# Side-chain swaps in a minibinder for an acyl carrier protein

The target is an acyl carrier protein from Cystobacterineae.

Target sequence: MEAQTPVEPQAVSAYLTRLWSQLLQRDVNPSDDFFDVGGSSLAAIRMVMEVQSAYHIEIDVETFFEQSSINRLTDIIVKGVSQSAGAKKQ

Starting binder sequence: SREEVEAFIDEVIEMTKQIFKIKNLKVRRFFLDDFADGLADAVKSDPDFDEESKELLLEKFEEVFEEYADEEDFDEEYLDAILEKVKREVLNQ

Predicted structure:
Amino acid sequence: MEAQTPVEPQAVSAYLTRLWSQLLQRDVNPSDDFFDVGGSSLAAIRMVMEVQSAYHIEIDVETFFEQSSINRLTDIIVKGVSQSAGAKKQ
Amino acid sequence: SREEVEAFIDEVIEMTKQIFKIKNLKVRRFFLDDFADGLADAVKSDPDFDEESKELLLEKFEEVFEEYADEEDFDEEYLDAILEKVKREVLNQ
Repeated sequence: MEAQTPVEPQAVSAYLTRLWSQLLQRDVNPSDDFFDVGGSSLAAIRMVMEVQSAYHIEIDVETFFEQSSINRLTDIIVKGVSQSAGAKKQ
Repeated sequence: SREEVEAFIDEVIEMTKQIFKIKNLKVRRFFLDDFADGLADAVKSDPDFDEESKELLLEKFEEVFEEYADEEDFDEEYLDAILEKVKREVLNQ
């Protein structure tokens, strides 16, 4: 029953906003599309791997590719963490 | 530094594995092609990436491709073309 990272949607969104801003070297908004604000496929994979490590979940890259905003990724993460509540670590 | 190069190689291998989890073949090919270009550029621009490191990267890269090449939905000819592209750009630069 250990949670290593906050799972509240607002906290996840804030984390993602900071992560994307660092990766893309610019301010971003939760509704922005990752690829529209300068994200590449390489940056997307790196971002997904960072998130998977931080929240100890798996993210389907194809699902993120189809809906590439912080708002959508927040929902994916919150749902993913809830589904893996029994997993203590990787 | 050697440690930084090895960490980069490990990251590349993990990224490749993430791409191979993509089930949609058109999306997977898009990511593989874009990733191959970025990888070649990164290797060419890094003076710490000596010939031994390039060989190690390519060896590990091939191992991942071989692990996934037998999947029923893989286009082996496409995977061979991507691997050849990476080898050509990394080794000839």

All structures and binding effects described here were computed, and none was measured.

## Trial 1

The first swap, p.Val27Ile, enlarged a side chain in the binder's helix 2 that rested against target Phe65. The predicted effect on binding was about nil, and the starting design remained the running best. Ile27 kept Phe65 and also reached target Glu62, apparently to little advantage.

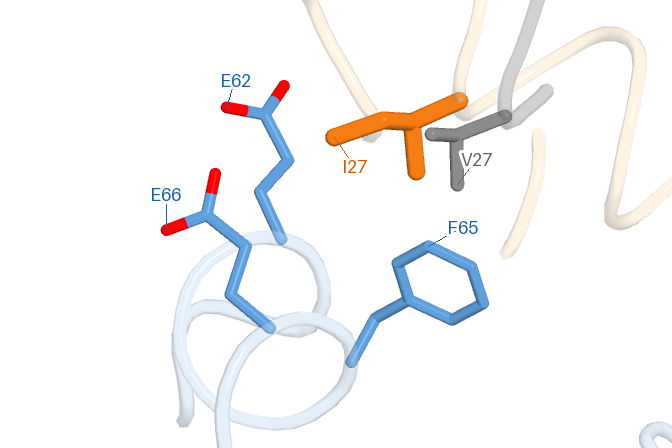
The p.Val27Ile swap near target Glu62 and Phe65, with the old side chain gray, the new one orange and target residues blue. Throughout, dashed lines are the polar contacts of just the one model drawn; some don't hold up in repeat predictions, and the text doesn't count them.

## Trial 2

In helix 1, p.Gln18His replaced a glutamine lying against target Met49. The modelled grip loosened, and the swap was set aside. The variant could not be placed reliably, so its contacts offered no explanation.

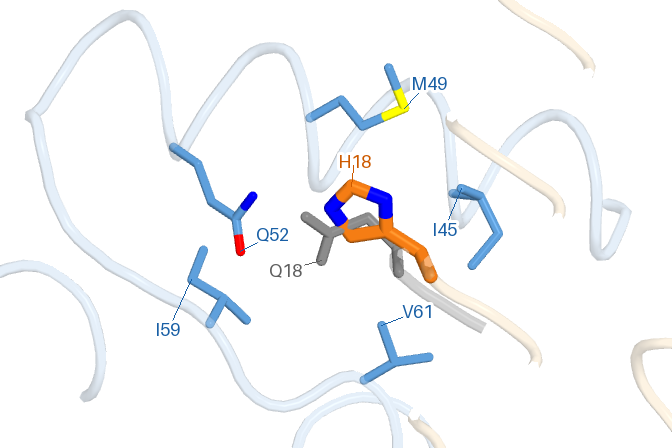
The p.Gln18His swap with target Ile45, Met49, Gln52 and Val61.

## Trial 3

Next came p.Val90Phe, at a helix 4 position with no lasting target contact. The variant was predicted to bind about as tightly as the running best and was not kept. Phe90 also stayed clear of the target, which probably explains the indifference.

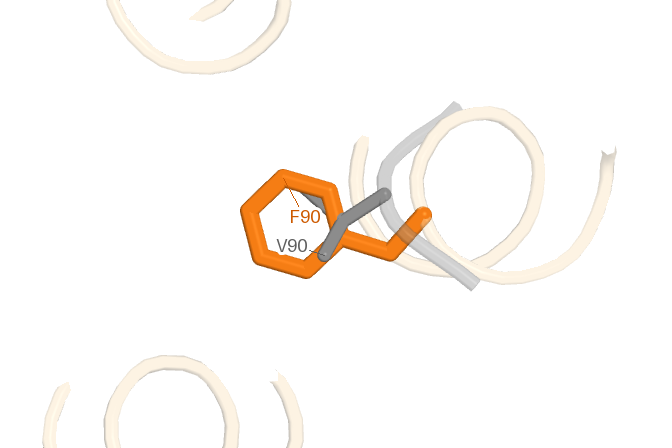
The p.Val90Phe swap, with the old binder laid onto the new pose and no target residue near enough to draw.

## Trial 4

The swap p.Asp34Tyr removed a helix 2 aspartate that hydrogen-bonded to both the side chain and backbone of target Ser41. It proved strongly affinity-reducing in the prediction and was dropped. No dependable binding arrangement emerged. A bulky ring probably could not reproduce the aspartate's close polar fit.

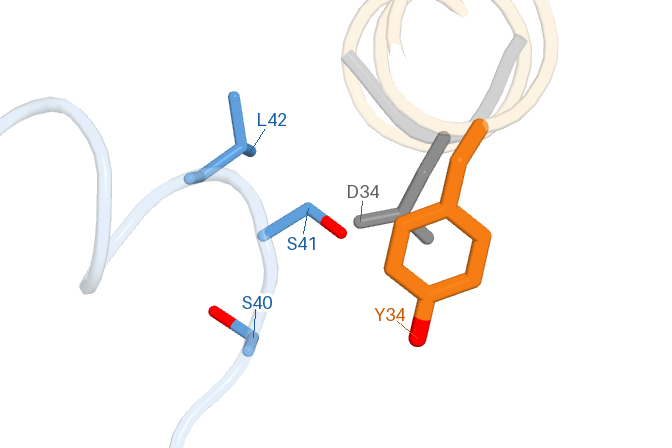
The p.Asp34Tyr swap beside target Ser40, Ser41 and Leu42.

## Trial 5

In p.Gln18His/p.Ile82Ser, the binder's Gln18 had touched target Met49, while Ile82, in helix 4, had no stable target contact. For predicted binding the pair was beneficial, and it became the running best.

His18 lay against target Ile45, Met49 and Val61. The binder's loop also engaged target Glu62, through Ile22 and a backbone hydrogen bond from Lys23. Since His18 alone had fared worse, Ser82 evidently mattered in this combination, yet it stayed away from the target. An indirect effect on the fold is possible, but the contacts did not settle it.

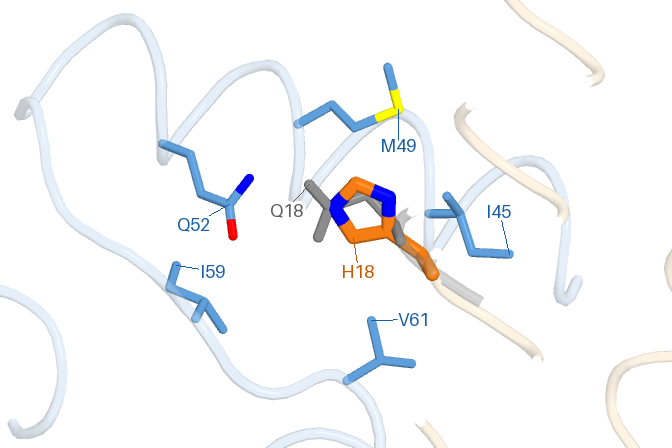
The p.Gln18His swap among target Ile45, Met49, Gln52 and Val61.

## Trial 6

With p.Phe31Met, a flexible chain replaced a helix 2 ring touching target Ser41, Ile45, Val61 and Phe65. Predicted binding was essentially unchanged, so Phe31 stayed. Met31 retained all those neighbours except Val61, suggesting that another hydrophobic side chain could do much the same job.

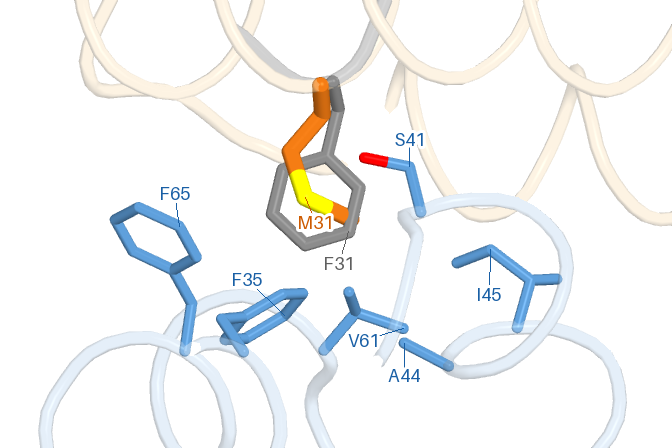
The p.Phe31Met swap with target Ser41, Ile45, Val61 and Phe65.

## Trial 7

The swap p.Phe35Tyr added a hydroxyl to the binder's helix 2 ring that leaned on target Leu42. The computed grip tightened, and Tyr35 joined the running best.

Tyr35 still met Leu42, with no new hydrogen bond to the target. Binder Ile22 gained target Phe65, while binder Val27 and Phe30 lost it, and binder Phe31 exchanged target Ile45 for target Phe35. The benefit may have come from this reseating of the interface.

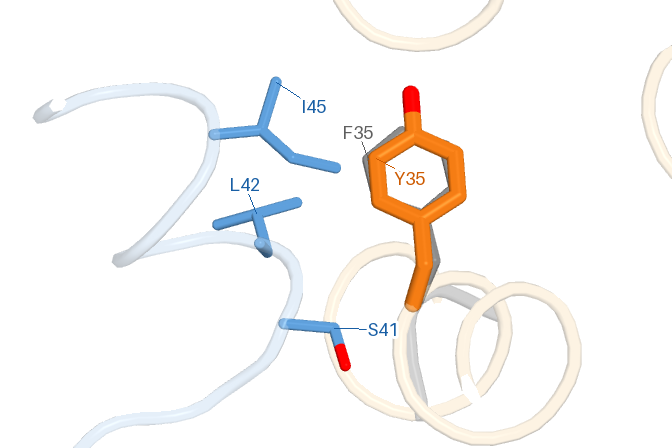
The p.Phe35Tyr swap near target Ser41, Leu42 and Ile45.

## Trial 8

The combination p.Ile19Tyr/p.Lys23Tyr/p.Tyr35Met altered helix 1, the loop and helix 2. Ile19 had touched target Ile45, Lys23 had made a backbone hydrogen bond to target Glu62, and Tyr35 had covered target Leu42. The result was a far looser predicted binder and was discarded. Its placement was uncertain. Crowding by Tyr19 or loss of the ring at 35 could have contributed, but neither was tested alone.

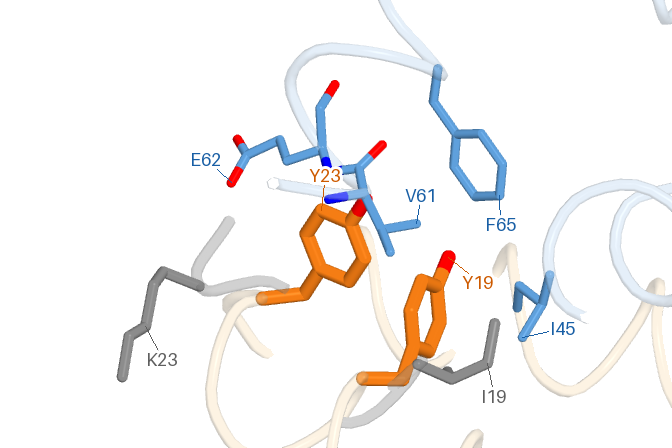
The p.Ile19Tyr and p.Lys23Tyr swaps with target Ile45, Val61, Glu62 and Phe65.

## Trial 9

Helix 2 became more polar in p.Val27Lys/p.Phe31Gln/p.Gly38Asp. Val27 had grazed target Glu62, Phe31 had met target Phe35 and Phe65, and Gly38 had just reached target Leu42. The set was sharply affinity-reducing by computation and was not kept. No trustworthy complex was obtained. Burying polar groups against nonpolar surface costs them their water, which may explain the combined loss.

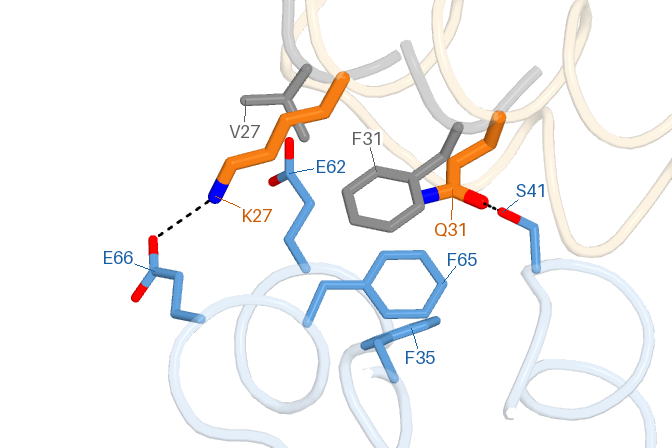
The p.Val27Lys and p.Phe31Gln swaps near target Phe35, Glu62 and Phe65.

## Trial 10

The swap p.Phe31Met returned, now alongside binder Tyr35, with Phe31 touching target Phe35 and Phe65. This time it was beneficial for predicted binding and entered the running best.

Met31 lay against target Ser41, Val61 and Phe65 and made a backbone hydrogen bond with Ser41. Binder Val27 and Phe30 regained Phe65, although Ile22 lost Val61 and Phe65, and Glu14 lost target Met49. Methionine's flexibility may have suited the reseated interface. The contrast with trial 6 showed that a swap's value can depend on its neighbours.

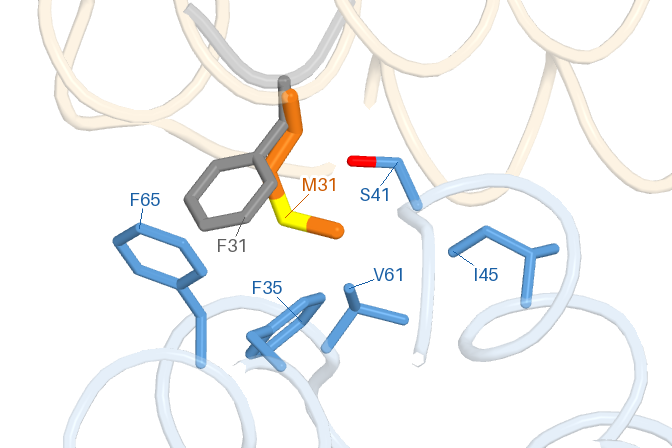
The p.Phe31Met swap among target Phe35, Ser41, Val61 and Phe65.

## Trial 11

In p.Asp34Glu, the binder's hydrogen-bonding partner for target Ser41 kept its charge and grew by one methylene. The prediction was highly unfavorable, so Asp34 stayed. The variant had no reliable docked position. Hydrogen bonds are sensitive to distance and angle, and glutamate was probably too long.

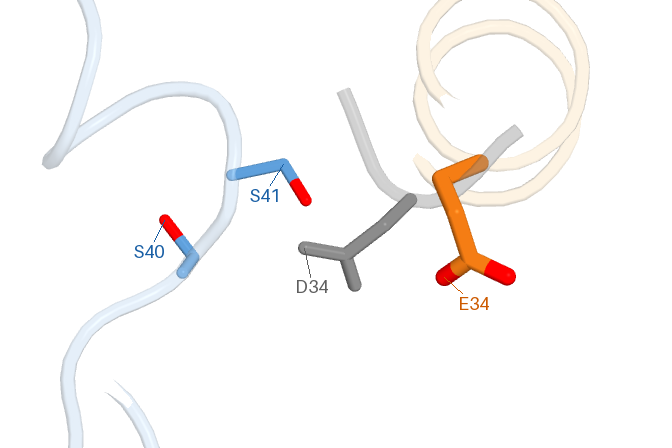
The p.Asp34Glu swap beside target Ser40 and Ser41.

## Trial 12

The swap p.Glu11Arg reversed the charge of a helix 1 residue that formed a salt bridge with target Arg46. The modelled grip loosened greatly, and the swap was rejected. Arg11 made no lasting target contact, and binder Met15 lost Arg46 too. Replacing attraction with repulsion was the likely cause.

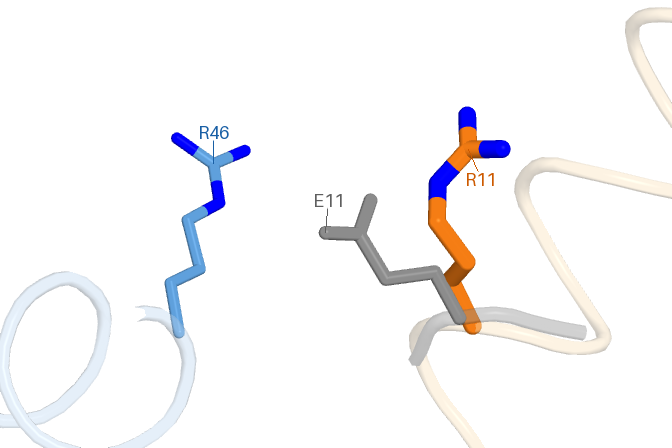
The p.Glu11Arg swap opposite target Arg46.

## Trial 13

In p.Phe8Leu/p.Ile19Phe/p.Leu39Ser, the binder's Phe8 had brushed target Arg46, Ile19 had rested on target Ile45, and Leu39 had skimmed target Leu42. The variant was expected to bind far more loosely than the running best and was dropped. It could not be positioned with confidence. Phe19 may have crowded Ile45, or the smaller residues at 8 and 39 may have weakened the binder's own core.

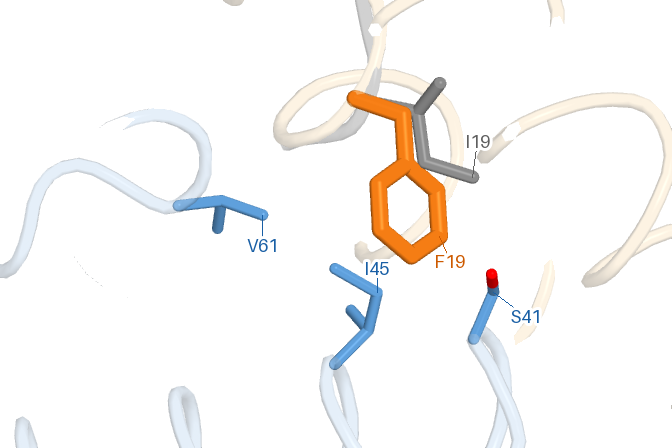
The p.Ile19Phe swap near target Ser41, Ile45 and Val61, with the variant laid onto the earlier design's pose.

## Trial 14

Next was p.His18Leu/p.Met31His/p.Asp34Ser. His18 had touched target Ile45, Met49 and Val61 and hydrogen-bonded to target Gln52. Met31 had met target Ser41, Val61 and Phe65, and both it and Asp34 had hydrogen-bonded to Ser41. The combination was affinity-enhancing in the prediction and became the running best.

Leu18 gave up Gln52 but kept the nonpolar neighbours, which suit its hydrocarbon side chain. His31 met target Phe35 and Phe65, and both His31 and Ser34 hydrogen-bonded to Ser41. Binder Glu14 regained Met49 and Ile22 regained Val61 and Phe65, while Val27 and Phe30 lost Phe65. Histidine plausibly served both the aromatic and the polar surface, though no single swap could be credited.

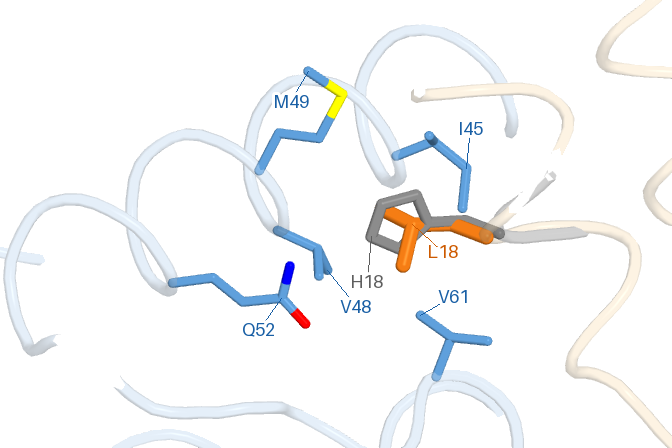
The p.His18Leu swap among target Ile45, Met49, Gln52 and Val61.

## Trial 15

In p.Met15Ser/p.Ser34Gln, the binder's Met15 had spanned target Leu42, Ile45, Arg46 and Met49, and Ser34 had hydrogen-bonded to target Ser41. The pair was detrimental to predicted binding and was set aside. Ser15 only grazed Ile45 and Met49, Gln34 brushed Ser41 without the hydrogen bond, and binder Glu14 lost Met49. Serine was probably too small for one site and glutamine too long for the other.

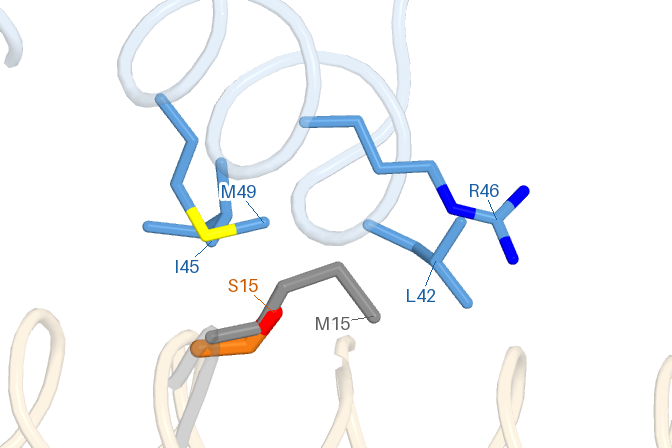
The p.Met15Ser swap facing target Leu42, Ile45, Arg46 and Met49.

## Trial 16

The set p.Glu14Leu/p.Ile19Leu/p.His31Leu replaced binder residues touching, respectively, target Met49, Ile45, and Phe35 and Phe65. His31 had also hydrogen-bonded to target Ser41. The computed effect was very unfavorable, and the running best stood. No convincing complex emerged. Leucine cannot make histidine's side-chain hydrogen bond and branches differently from isoleucine, either of which might have mattered.

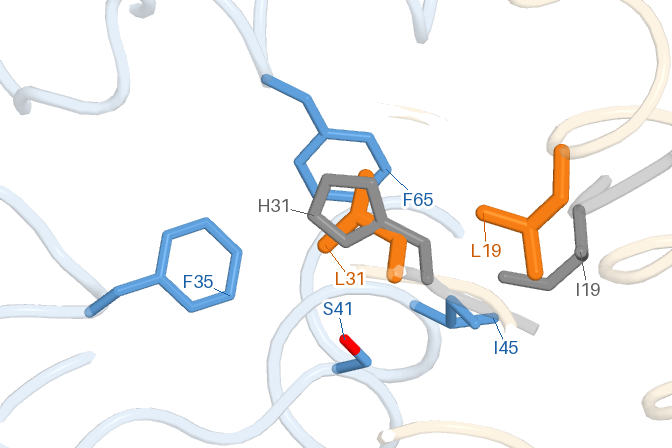
The p.Ile19Leu and p.His31Leu swaps with target Phe35, Ser41, Ile45 and Phe65.

## Trial 17

In p.Met15Leu/p.Leu18Glu, the binder's Met15 had covered target Leu42, Ile45, Arg46 and Met49, and Leu18 had covered Ile45, Met49 and Val61. The predicted grip loosened markedly, and neither swap was kept. Leu15 lost Leu42, and Glu18 lost Val61. Shorter reach at 15 and a charge against hydrophobic surface at 18 may both have hurt.

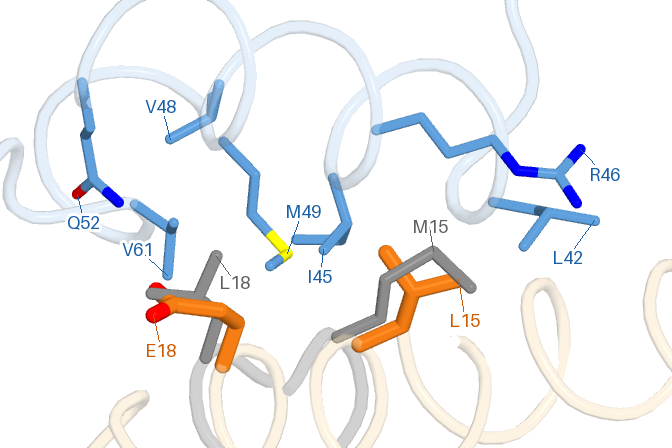
The p.Met15Leu and p.Leu18Glu swaps with target Leu42, Ile45, Met49 and Val61.

## Trial 18

In p.Leu18Gly/p.His31Leu/p.Ser34Tyr, the binder's Leu18 had touched target Ile45, Met49 and Val61, His31 had met target Phe35 and Phe65, and both His31 and Ser34 had hydrogen-bonded to target Ser41. This gave a far looser predicted binder, which was discarded. Its position was unresolved. Glycine removes packing and destabilizes helices, and Tyr34 had already fared badly alone, so several causes were plausible.

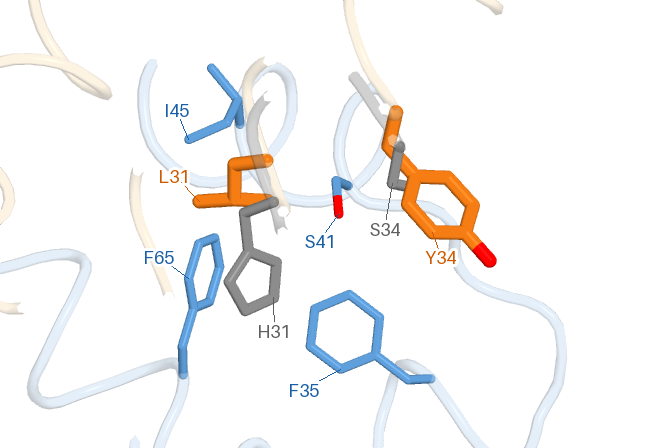
The p.His31Leu and p.Ser34Tyr swaps near target Phe35, Ser41 and Phe65, with the variant laid onto the earlier design's pose.

## The best design and what the target wants

The best design came from trial 14 and carried p.Gln18Leu/p.Phe31His/p.Asp34Ser/p.Phe35Tyr/p.Ile82Ser. It was predicted to bind far better than the start, with a confidently modelled interface.

Final binder sequence: SREEVEAFIDEVIEMTKLIFKIKNLKVRRFHLDSYADGLADAVKSDPDFDEESKELLLEKFEEVFEEYADEEDFDEEYLDASLEKVKREVLNQ

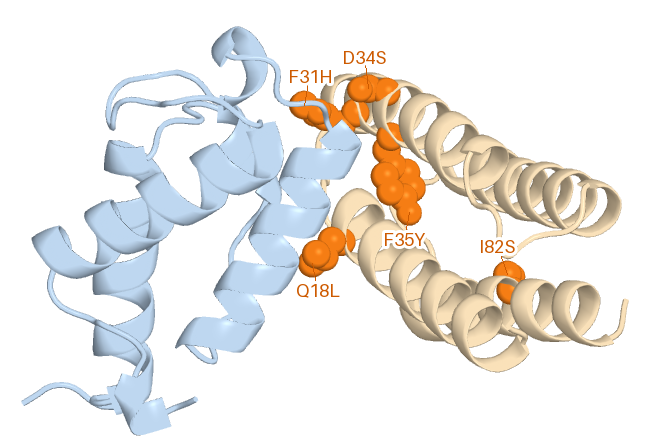
The final complex, with the target pale blue, the binder pale orange and side chains that differ from the start as orange spheres.

The predictions favored nonpolar cover for target Leu42, Ile45, Met49 and Val61, supplied by binder Met15, Leu18, Ile19 and Tyr35. Glu11 provided the negative charge opposite target Arg46. In the binder's loop, Ile22 met target Val61 and Phe65, while Lys23 and Asn24 made backbone hydrogen bonds with target Glu62.

Around target Ser41, the predictions favored a short hydrogen-bonding side chain at binder position 34, aspartate or serine. Position 31 needed to sit against target Phe65, and methionine or histidine there also allowed a hydrogen bond to Ser41.

The clearest things to avoid were a positive charge at binder position 11 and a long or bulky residue at 34. Shortening Met15, replacing Ile19, putting glutamate or glycine at 18, and putting leucine or glutamine at 31 also accompanied weaker predicted binding, though only in combination with other swaps.